# Reading a Mixed Surface: Nanobody Mutations on a DUF5050 Domain

How does a binder hold a surface that is greasy in one place and charged in the next? This site offers exposed aromatic and aliphatic side chains, with acids and lysines close by and strand edges whose backbone can hydrogen-bond. A binder must bury oil against oil without stranding a charge, and must still meet the polar groups.

The target is a DUF5050 domain-containing protein from Bacillota, and the binder is a nanobody. All structures here are modelled, and every verdict on binding is computed rather than measured.

Target sequence: MEYGKVKNISFDKNILYIGDKNIVFEDEIFQVKIEDDKIYVLLDIKPKEKLTYDDCNNVFCYSGKGRKIWQIGVRPKGNPTVYTMINFDDKYLYANDFMGRRYYIDKNTGEIQGMMIAK

Starting nanobody, the first current lead: EVQLQASGGGLVQPGGSLRLSCAASGIVDNVLFTSWYRQAPGKQREVVATIMLRGLTLYQDSVEGRFTISRDMAKNTVYLQMNSLKPEDTAVYFCNAIFRGYEPKEYWGQGTQVTVSS

Backbone model:
Amino acid sequence: MEYGKVKNISFDKNILYIGDKNIVFEDEIFQVKIEDDKIYVLLDIKPKEKLTYDDCNNVFCYSGKGRKIWQIGVRPKGNPTVYTMINFDDKYLYANDFMGRRYYIDKNTGEIQGMMIAK
Amino acid sequence: EVQLQASGGGLVQPGGSLRLSCAASGIVDNVLFTSWYRQAPGKQREVVATIMLRGLTLYQDSVEGRFTISRDMAKNTVYLQMNSLKPEDTAVYFCNAIFRGYEPKEYWGQGTQVTVSS
């Protein structure tokens, strides 16, 4: 049985559509990246007087069947800010924050593996 | 297709104020993610401020409290109000926009020179 190919993936505002399933977020979706049966989602966090660490962990992974796999893991130190862009290569998912820090993410767990300053 | 036009630079004394404008043309709606960058002579380009699609604003530490990024949806224009200017704010300022989507597209405006004379 062939598996891992997902058809009809789309989003509108705060709703992710995976086939005939709807996943509703509390914030609007800014970016969606698709790798096989993994769907990476970056949220556009609404303004608040003070953002929490959880607000700043605005990257999620869903399966092609619409099951939540993970939310991005906690950063090692500091006062985090939201992520503003995601991408991936063969090895890692990458998540960039506002200040140009680029975090390397384990695709299966969402855990941060390292960080570099991106240009 | 989007085109960005940055303007409002100039020569100002320390402590002065300027307002930069980044006007977008083409098919533009509420999907823009806009940042201001600056580049001083001999230095790398650095981010100054960002306004997200839903209005969240983010600032580099060195300008927070002095600069304010804002947006006028009716004019498709993003502003950078720069107060309490210092000589170290001297740079060419660029605006940048990223469209929301599966493959976000990045657009850059031409720079506008800001000079704060000591």

Numbering simply counts along each chain, so it is not a standard antibody scheme. On the target, Phe11, Phe30, Leu51, Val82, Phe98 and Met99 supply grease, Glu28 and Asp44 negative charge, and Lys33 and Lys46 positive charge. The nanobody meets them mostly through its CDR2 and CDR3 loops.

## Trial 1: Leu53 to Phe

If CDR2 residue Leu53 were changed to Phe, would you call the result a stronger or weaker binder?

Prediction: Weaker. The current lead stays. Leu53 packs against target Phe30 and its backbone hydrogen-bonds to Asp44. Phe53 has neither contact, only grazing Glu28 and Asp44, though binder Gly101 gains a backbone bond with Val32. Perhaps the bulkier ring simply fits less well.

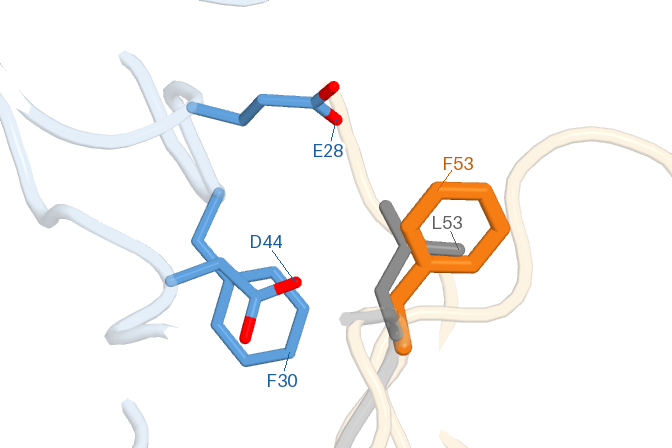
Close-up of Leu53 to Phe, with the old side chain gray, the new one orange, and target residues Glu28, Phe30 and Asp44 blue. The close-ups each come from a single predicted structure, whose polar contacts are dashed; the text goes by what most predictions agree on, which may be fewer bonds.

## Trial 2: Leu53 to Trp with Arg100 to Ile

Is this pair, one mutation in CDR2 and one in CDR3, an upgrade?

Prediction: No, a large downgrade, so the lead is unchanged. Leu53 makes the contacts described above, while Arg100 forms a salt bridge with target Glu28 and packs on Phe11 and Phe30. The double mutant has no reliably modelled pose. Isoleucine cannot replace arginine's charge, which may matter, but the pair cannot be separated.

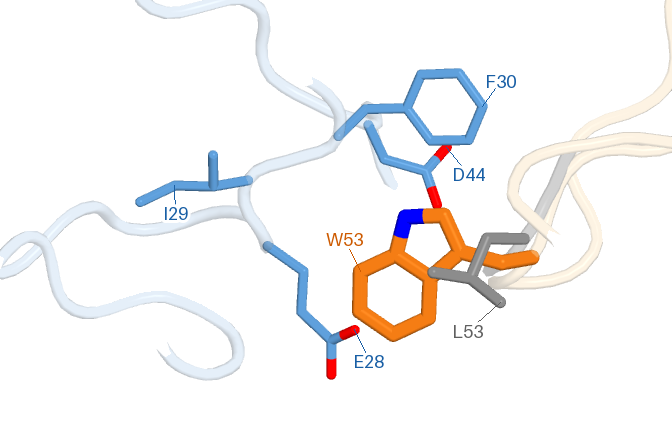
Leu53 to Trp laid onto the earlier design's pose, near target Glu28, Ile29, Phe30 and Asp44.

## Trial 3: Leu56 to His with Gly101 to Leu

How would you describe the impact of these two mutations on binding?

Prediction: Strongly negative, most likely; the current lead remains. Leu56, in CDR2, packs on target Pro47, Leu51 and Val82. Gly101, in CDR3, shares a backbone hydrogen bond with Phe30. The model settles on no dependable placement for the pair. A polar histidine probably suits that greasy pocket poorly, yet the leucine at 101 could be equally to blame.

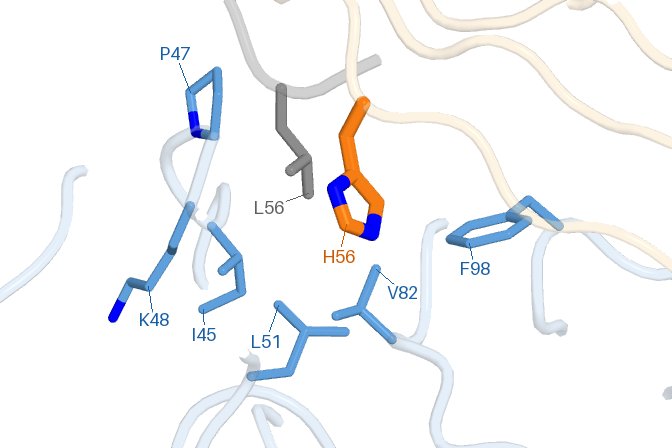
Close-up of Leu56 to His, with target residues including Pro47, Leu51 and Val82.

## Trial 4: Leu56 to Asn

Would one anticipate the Leu56 to Asn variant to bind the target less well than the current lead?

Prediction: Yes, much weaker binding is anticipated, and the lead is kept. Here position 56 changes alone. Leucine's packing on Pro47, Leu51 and Val82 gives way to a variant without a trustworthy pose. The likely reason is polarity: asparagine's amide gains little from greasy neighbors.

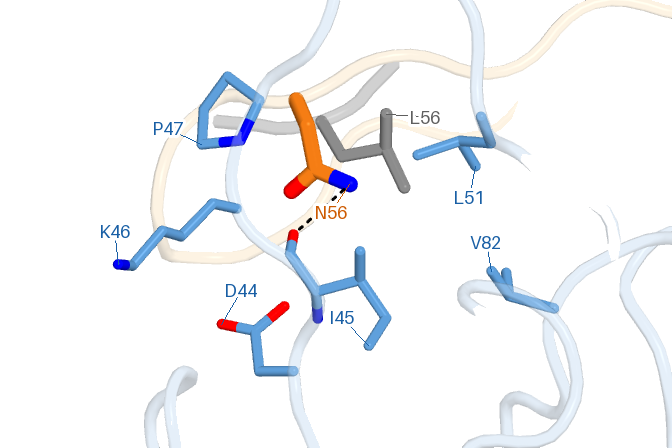
Close-up of Leu56 to Asn, with target residues including Pro47, Leu51 and Val82.

## Trial 5: Leu53 to Gln

If Leu53 became Gln, would the result be a stronger or weaker binder?

Prediction: Weaker; the current lead holds. Gln53 still packs on target Phe30, but the backbone bond to Asp44 is gone. Elsewhere, Arg100 loses its salt bridge with Glu28 and Tyr102 its packing on Phe11. Glutamine may be a poor compromise, offering neither leucine's grease nor a charge for the nearby acids.

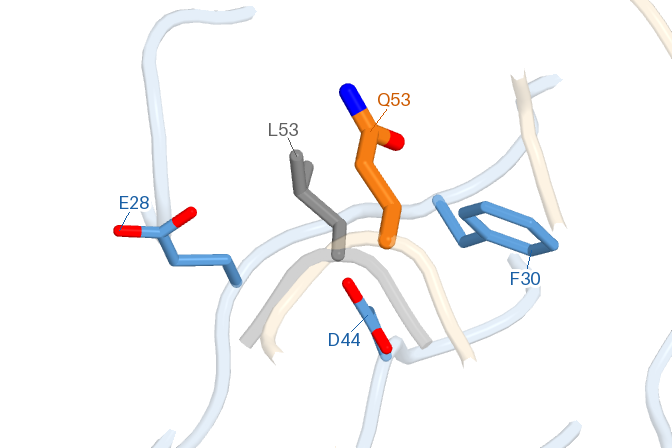
Close-up of Leu53 to Gln, with target Glu28, Phe30 and Asp44.

## Trial 6: Leu53 to Thr with Leu56 to Ile

Is this double mutation in CDR2 an upgrade?

Prediction: No, a large downgrade, and the lead does not change. Leu53 covers target Phe30, and Leu56 fills the space by Pro47, Leu51 and Val82. With both replaced, no pose can be relied on. Threonine is smaller and more polar than leucine, which could cost packing; isoleucine's share is unknown.

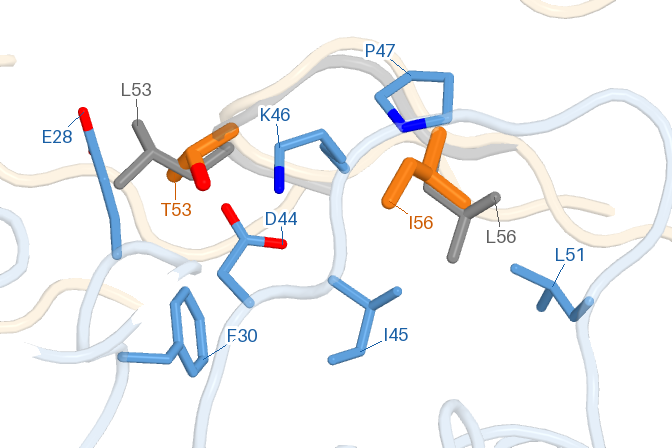
Leu53 to Thr and Leu56 to Ile laid onto the earlier design's pose, near target residues including Phe30, Asp44, Pro47 and Leu51.

## Trial 7: Arg54 to Ser

How would you describe the impact on binding of changing CDR2 residue Arg54 to Ser?

Prediction: Positive, most likely, and this variant becomes the current lead. Arg54 packs on target Glu28, Asp44 and Lys46, with a backbone bond to Asp44. Ser54 keeps that bond and the Asp44 packing, and its side chain adds a hydrogen bond to the backbone of Ile45. A small hydroxyl probably suits this polar loop better than a long charged chain.

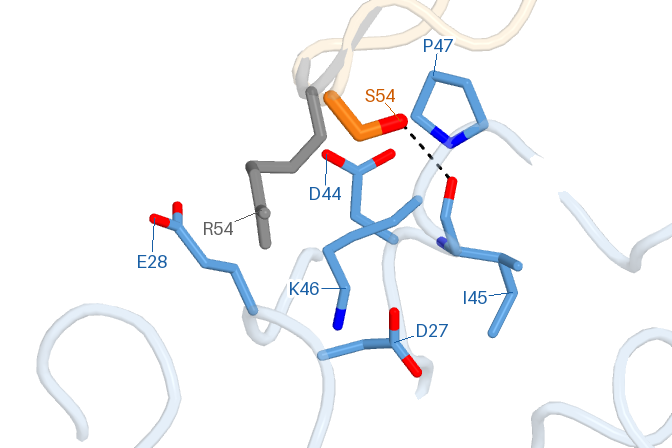
Close-up of Arg54 to Ser, with target residues including Glu28, Asp44, Ile45 and Lys46.

## Trial 8: Gly101 to Asp

Would one anticipate the Gly101 to Asp variant to bind less well than the current lead?

Prediction: Yes, much weaker binding is anticipated; the Ser54 design still leads. Gly101 now shares backbone hydrogen bonds with target Phe30 and Val32. Asp101 holds no steady contact, and the whole modelled pose shifts. The added side chain and its charge may be hard to accommodate here.

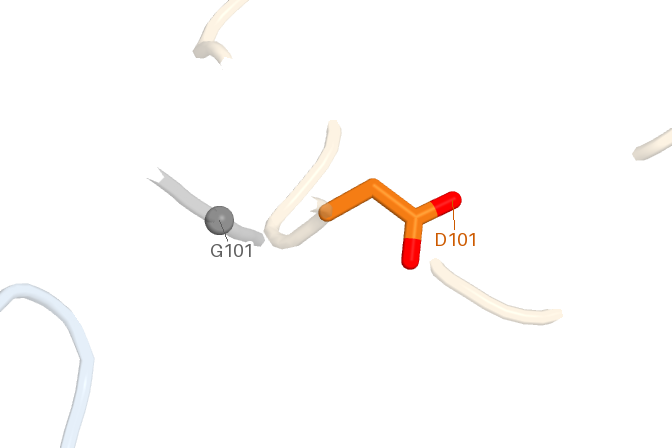
Gly101 to Asp, with the old binder laid onto the new pose; no target residue is close enough to be drawn.

## Trial 9: Met52 to Leu with Leu53 to Lys

If both of these neighboring CDR2 mutations were made, would the binder be stronger or weaker?

Prediction: Stronger, and the pair joins Ser54 in the current lead. Met52 packs on target Asp44 and Val82, and Leu53 on Phe30. Afterward Leu52 covers Phe30, while Lys53 lightly approaches Glu28, Phe30 and Asp44. Arg100 trades its Glu28 salt bridge for a bond to Phe30's backbone. Grease on the ring and positive charge near the acids is a plausible match, though neither mutation can claim the gain.

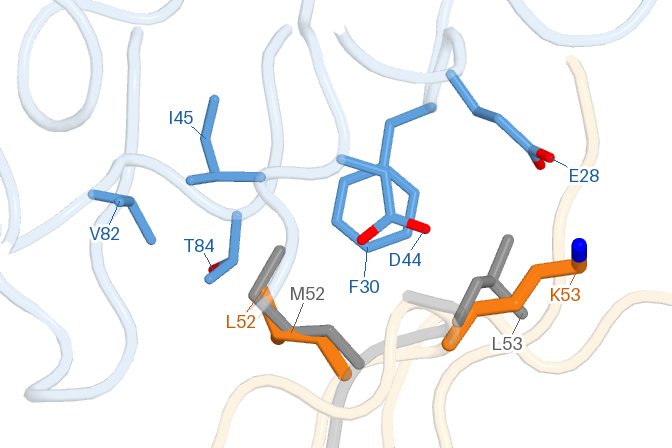
Close-up of Met52 to Leu and Leu53 to Lys, with target residues including Glu28, Phe30, Asp44 and Val82.

## Trial 10: Tyr102 to Ile

Is changing CDR3 residue Tyr102 to Ile an upgrade?

Prediction: No, more of a sidegrade, so the lead stays put. Tyr102 packs on target Lys33 and bonds to it through its backbone. Ile102 loses the packing but keeps the backbone bond, which may be the more important part.

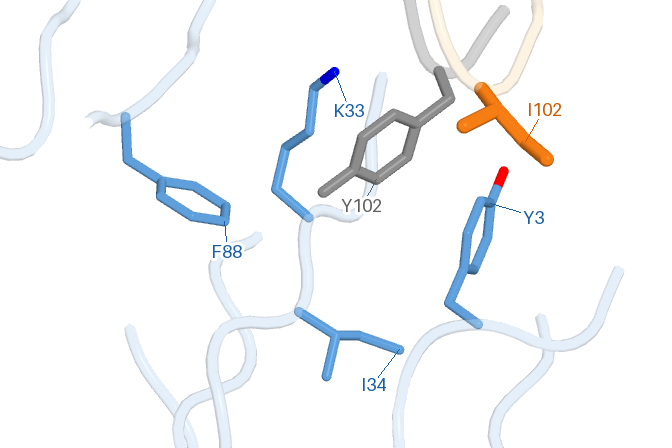
Close-up of Tyr102 to Ile, with target residues including Lys33.

## Trial 11: Phe99 to Val

How would you describe the impact on binding of changing CDR3 residue Phe99 to Val?

Prediction: Positive, most likely; Val99 enters the current lead. Neither side chain has a steady contact with the target, so the contacts do not explain the gain.

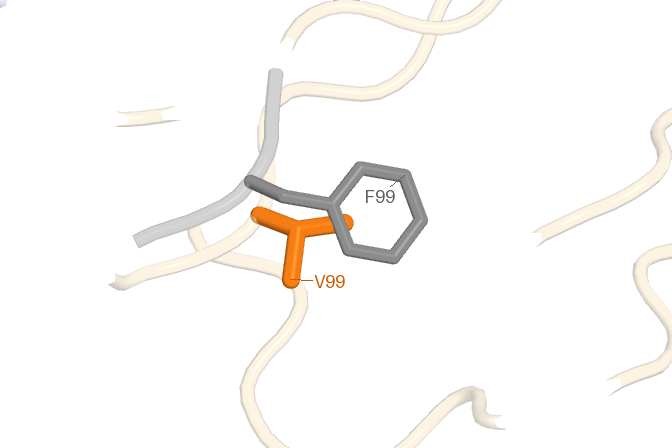
Close-up of Phe99 to Val; no target residue is close enough to be drawn.

## Trial 12: Lys53 to Arg

Would one anticipate the Lys53 to Arg variant to bind less well than the current lead?

Prediction: No, comparable binding is anticipated, and Lys53 is retained. Both side chains only skim target Phe30 and Asp44, although Phe33 loses its contact with Met85. The shared positive charge is the likely reason so little changes.

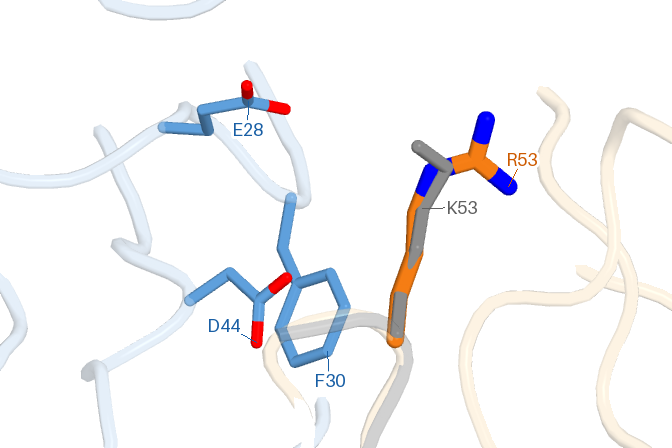
Close-up of Lys53 to Arg, with target Glu28, Phe30 and Asp44.

## Trial 13: Leu52 to Ile

If Leu52 were changed to Ile, would the result be a stronger or weaker binder?

Prediction: Much weaker; the current lead is untouched. Leu52 packs on target Phe30, whereas the Ile52 variant has no convincing pose. The two are equally greasy, so shape is the likelier culprit: isoleucine branches closer to the backbone.

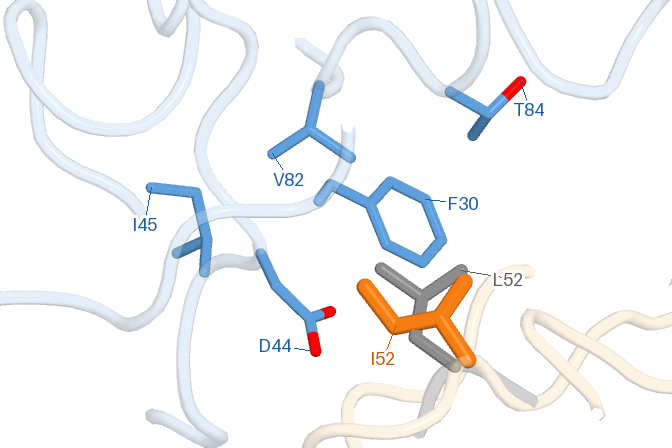
Close-up of Leu52 to Ile, with target residues including Phe30, Asp44 and Val82.

## Trial 14: Phe33 to Tyr

Is changing CDR1 residue Phe33 to Tyr an upgrade?

Prediction: No, more of a sidegrade, and Phe33 remains in the lead. Phe33 packs on target Thr84 and Met85; Tyr33 packs on Phe30 and Thr84. An aromatic ring is present either way, which may be why the change costs little.

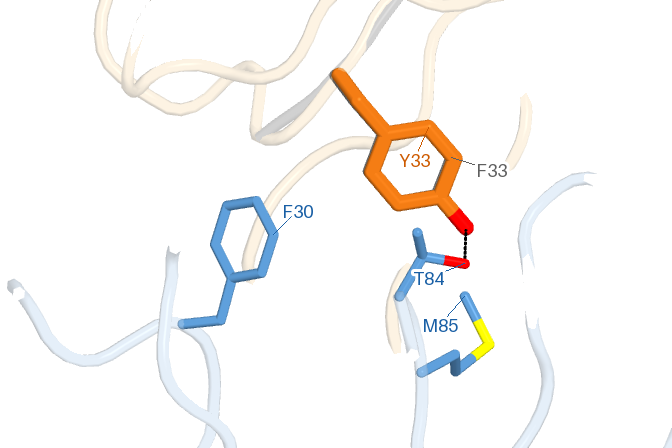
Close-up of Phe33 to Tyr, with target Phe30, Thr84 and Met85.

## Trial 15: Leu58 to Glu with Glu103 to Asp

How would you describe the impact of this pair, in CDR2 and CDR3, on binding?

Prediction: Strongly negative, most likely; the lead is kept. Leu58 packs on target Phe98, and Glu103 forms a salt bridge with Lys33. The double mutant loses any dependable pose. A charge facing Phe98 is probably unwelcome, but the shorter acid at 103 may also contribute.

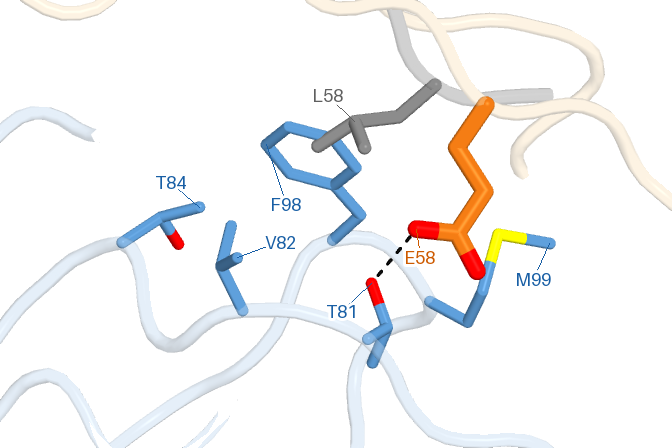
Close-up of Leu58 to Glu, with target residues including Val82, Phe98 and Met99.

## Trial 16: Ser54 to Arg

Would one anticipate the Ser54 to Arg variant to bind less well than the current lead?

Prediction: Yes, weaker binding is anticipated, so Ser54 stays. Serine hydrogen-bonds to target Asp44 and to the backbone of Ile45. Arg54 gives up those bonds for packing on Glu28 and Asp44 and a salt bridge with Glu28. The new charge pairing apparently does not repay the loss.

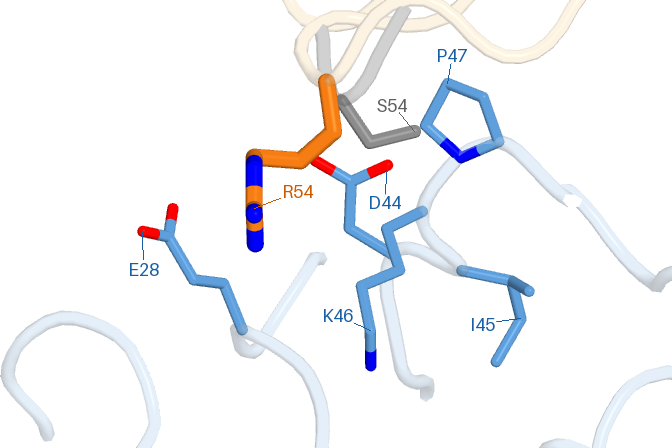
Close-up of Ser54 to Arg, with target residues including Glu28, Asp44 and Ile45.

## Trial 17: Leu58 to Phe

If Leu58 were changed to Phe, would the binder be stronger or weaker?

Prediction: Much weaker; the current lead stands. Leu58 packs on target Phe98, and Phe58 reaches Thr81 and Val82 as well. Yet Leu56 loses Val82, and Gln60 loses Met99. The larger ring may crowd its neighbors.

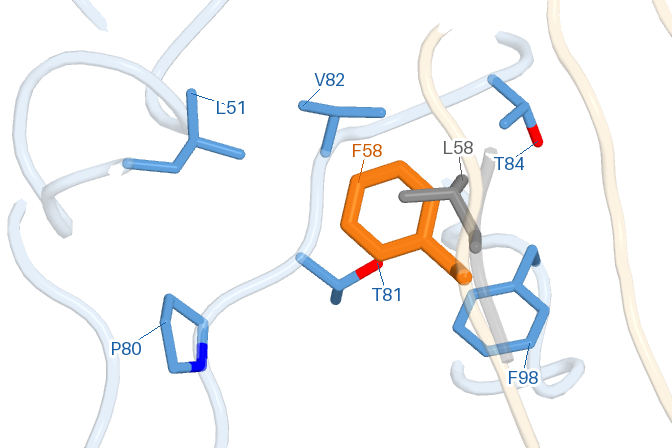
Close-up of Leu58 to Phe, with target residues including Thr81, Val82 and Phe98.

## Trial 18: Leu52 to Tyr with Leu56 to Phe

Is this pair of larger aromatic residues in CDR2 an upgrade?

Prediction: No, a large downgrade, and the lead is unchanged. Leu52 covers target Phe30, while Leu56 packs on Pro47, Leu51 and Val82. The double mutant has no pose worth trusting. Excess bulk is a reasonable suspicion, with the blame unassigned between the two.

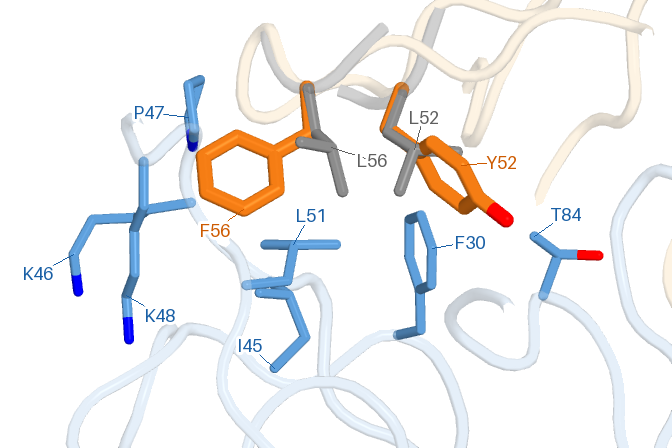
Leu52 to Tyr and Leu56 to Phe laid onto the earlier design's pose, near target residues including Phe30, Pro47 and Leu51.

## The best design

The overall best is the lead from trial 11, carrying Met52 to Leu, Leu53 to Lys, Arg54 to Ser and Phe99 to Val. It is predicted to bind far more strongly than the starting nanobody.

Final sequence: EVQLQASGGGLVQPGGSLRLSCAASGIVDNVLFTSWYRQAPGKQREVVATILKSGLTLYQDSVEGRFTISRDMAKNTVYLQMNSLKPEDTAVYFCNAIVRGYEPKEYWGQGTQVTVSS

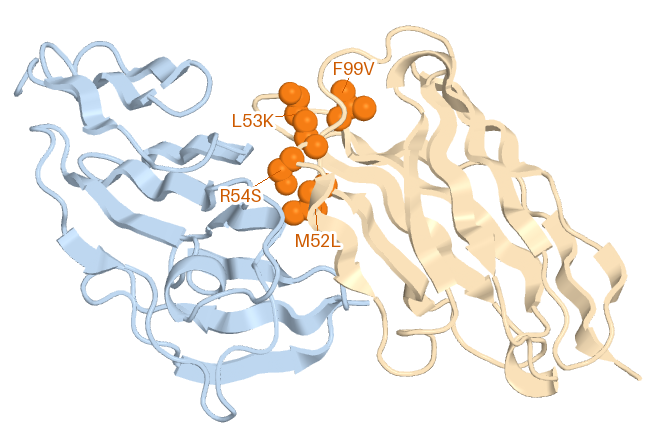
The whole final complex, target pale blue and binder pale orange, with the side chains that differ from the start as orange spheres.

## What this target wants from a binder

The predictions favor a CDR2 built on well-fitted leucines. Leu52 covers target Phe30, Leu56 fills the patch around Pro47, Leu51 and Val82, and Leu58 meets Phe98. Isoleucine at 52, asparagine at 56 and phenylalanine at 58 each look very costly alone, so greasiness is not enough: size and shape seem to count too.

Between them, the polar loop favors a small serine at 54, which outranks arginine in both directions tested. At 53, lysine and arginine look interchangeable near Glu28 and Asp44, though lysine's own benefit was never separated from that of Leu52.

In CDR3, glycine at 101 is best left alone, at least against aspartate. Arg100, bonding to the backbone of Ile29 and Phe30, and Glu103, pairing with Lys33, look worth keeping, but were changed only alongside other residues. Position 102 tolerates isoleucine, and position 33 accepts either phenylalanine or tyrosine. Valine at 99 is favored for reasons the contacts do not show.

What to avoid, then, is polarity in the leucine patch, extra bulk at 58, and a long charged chain at 54.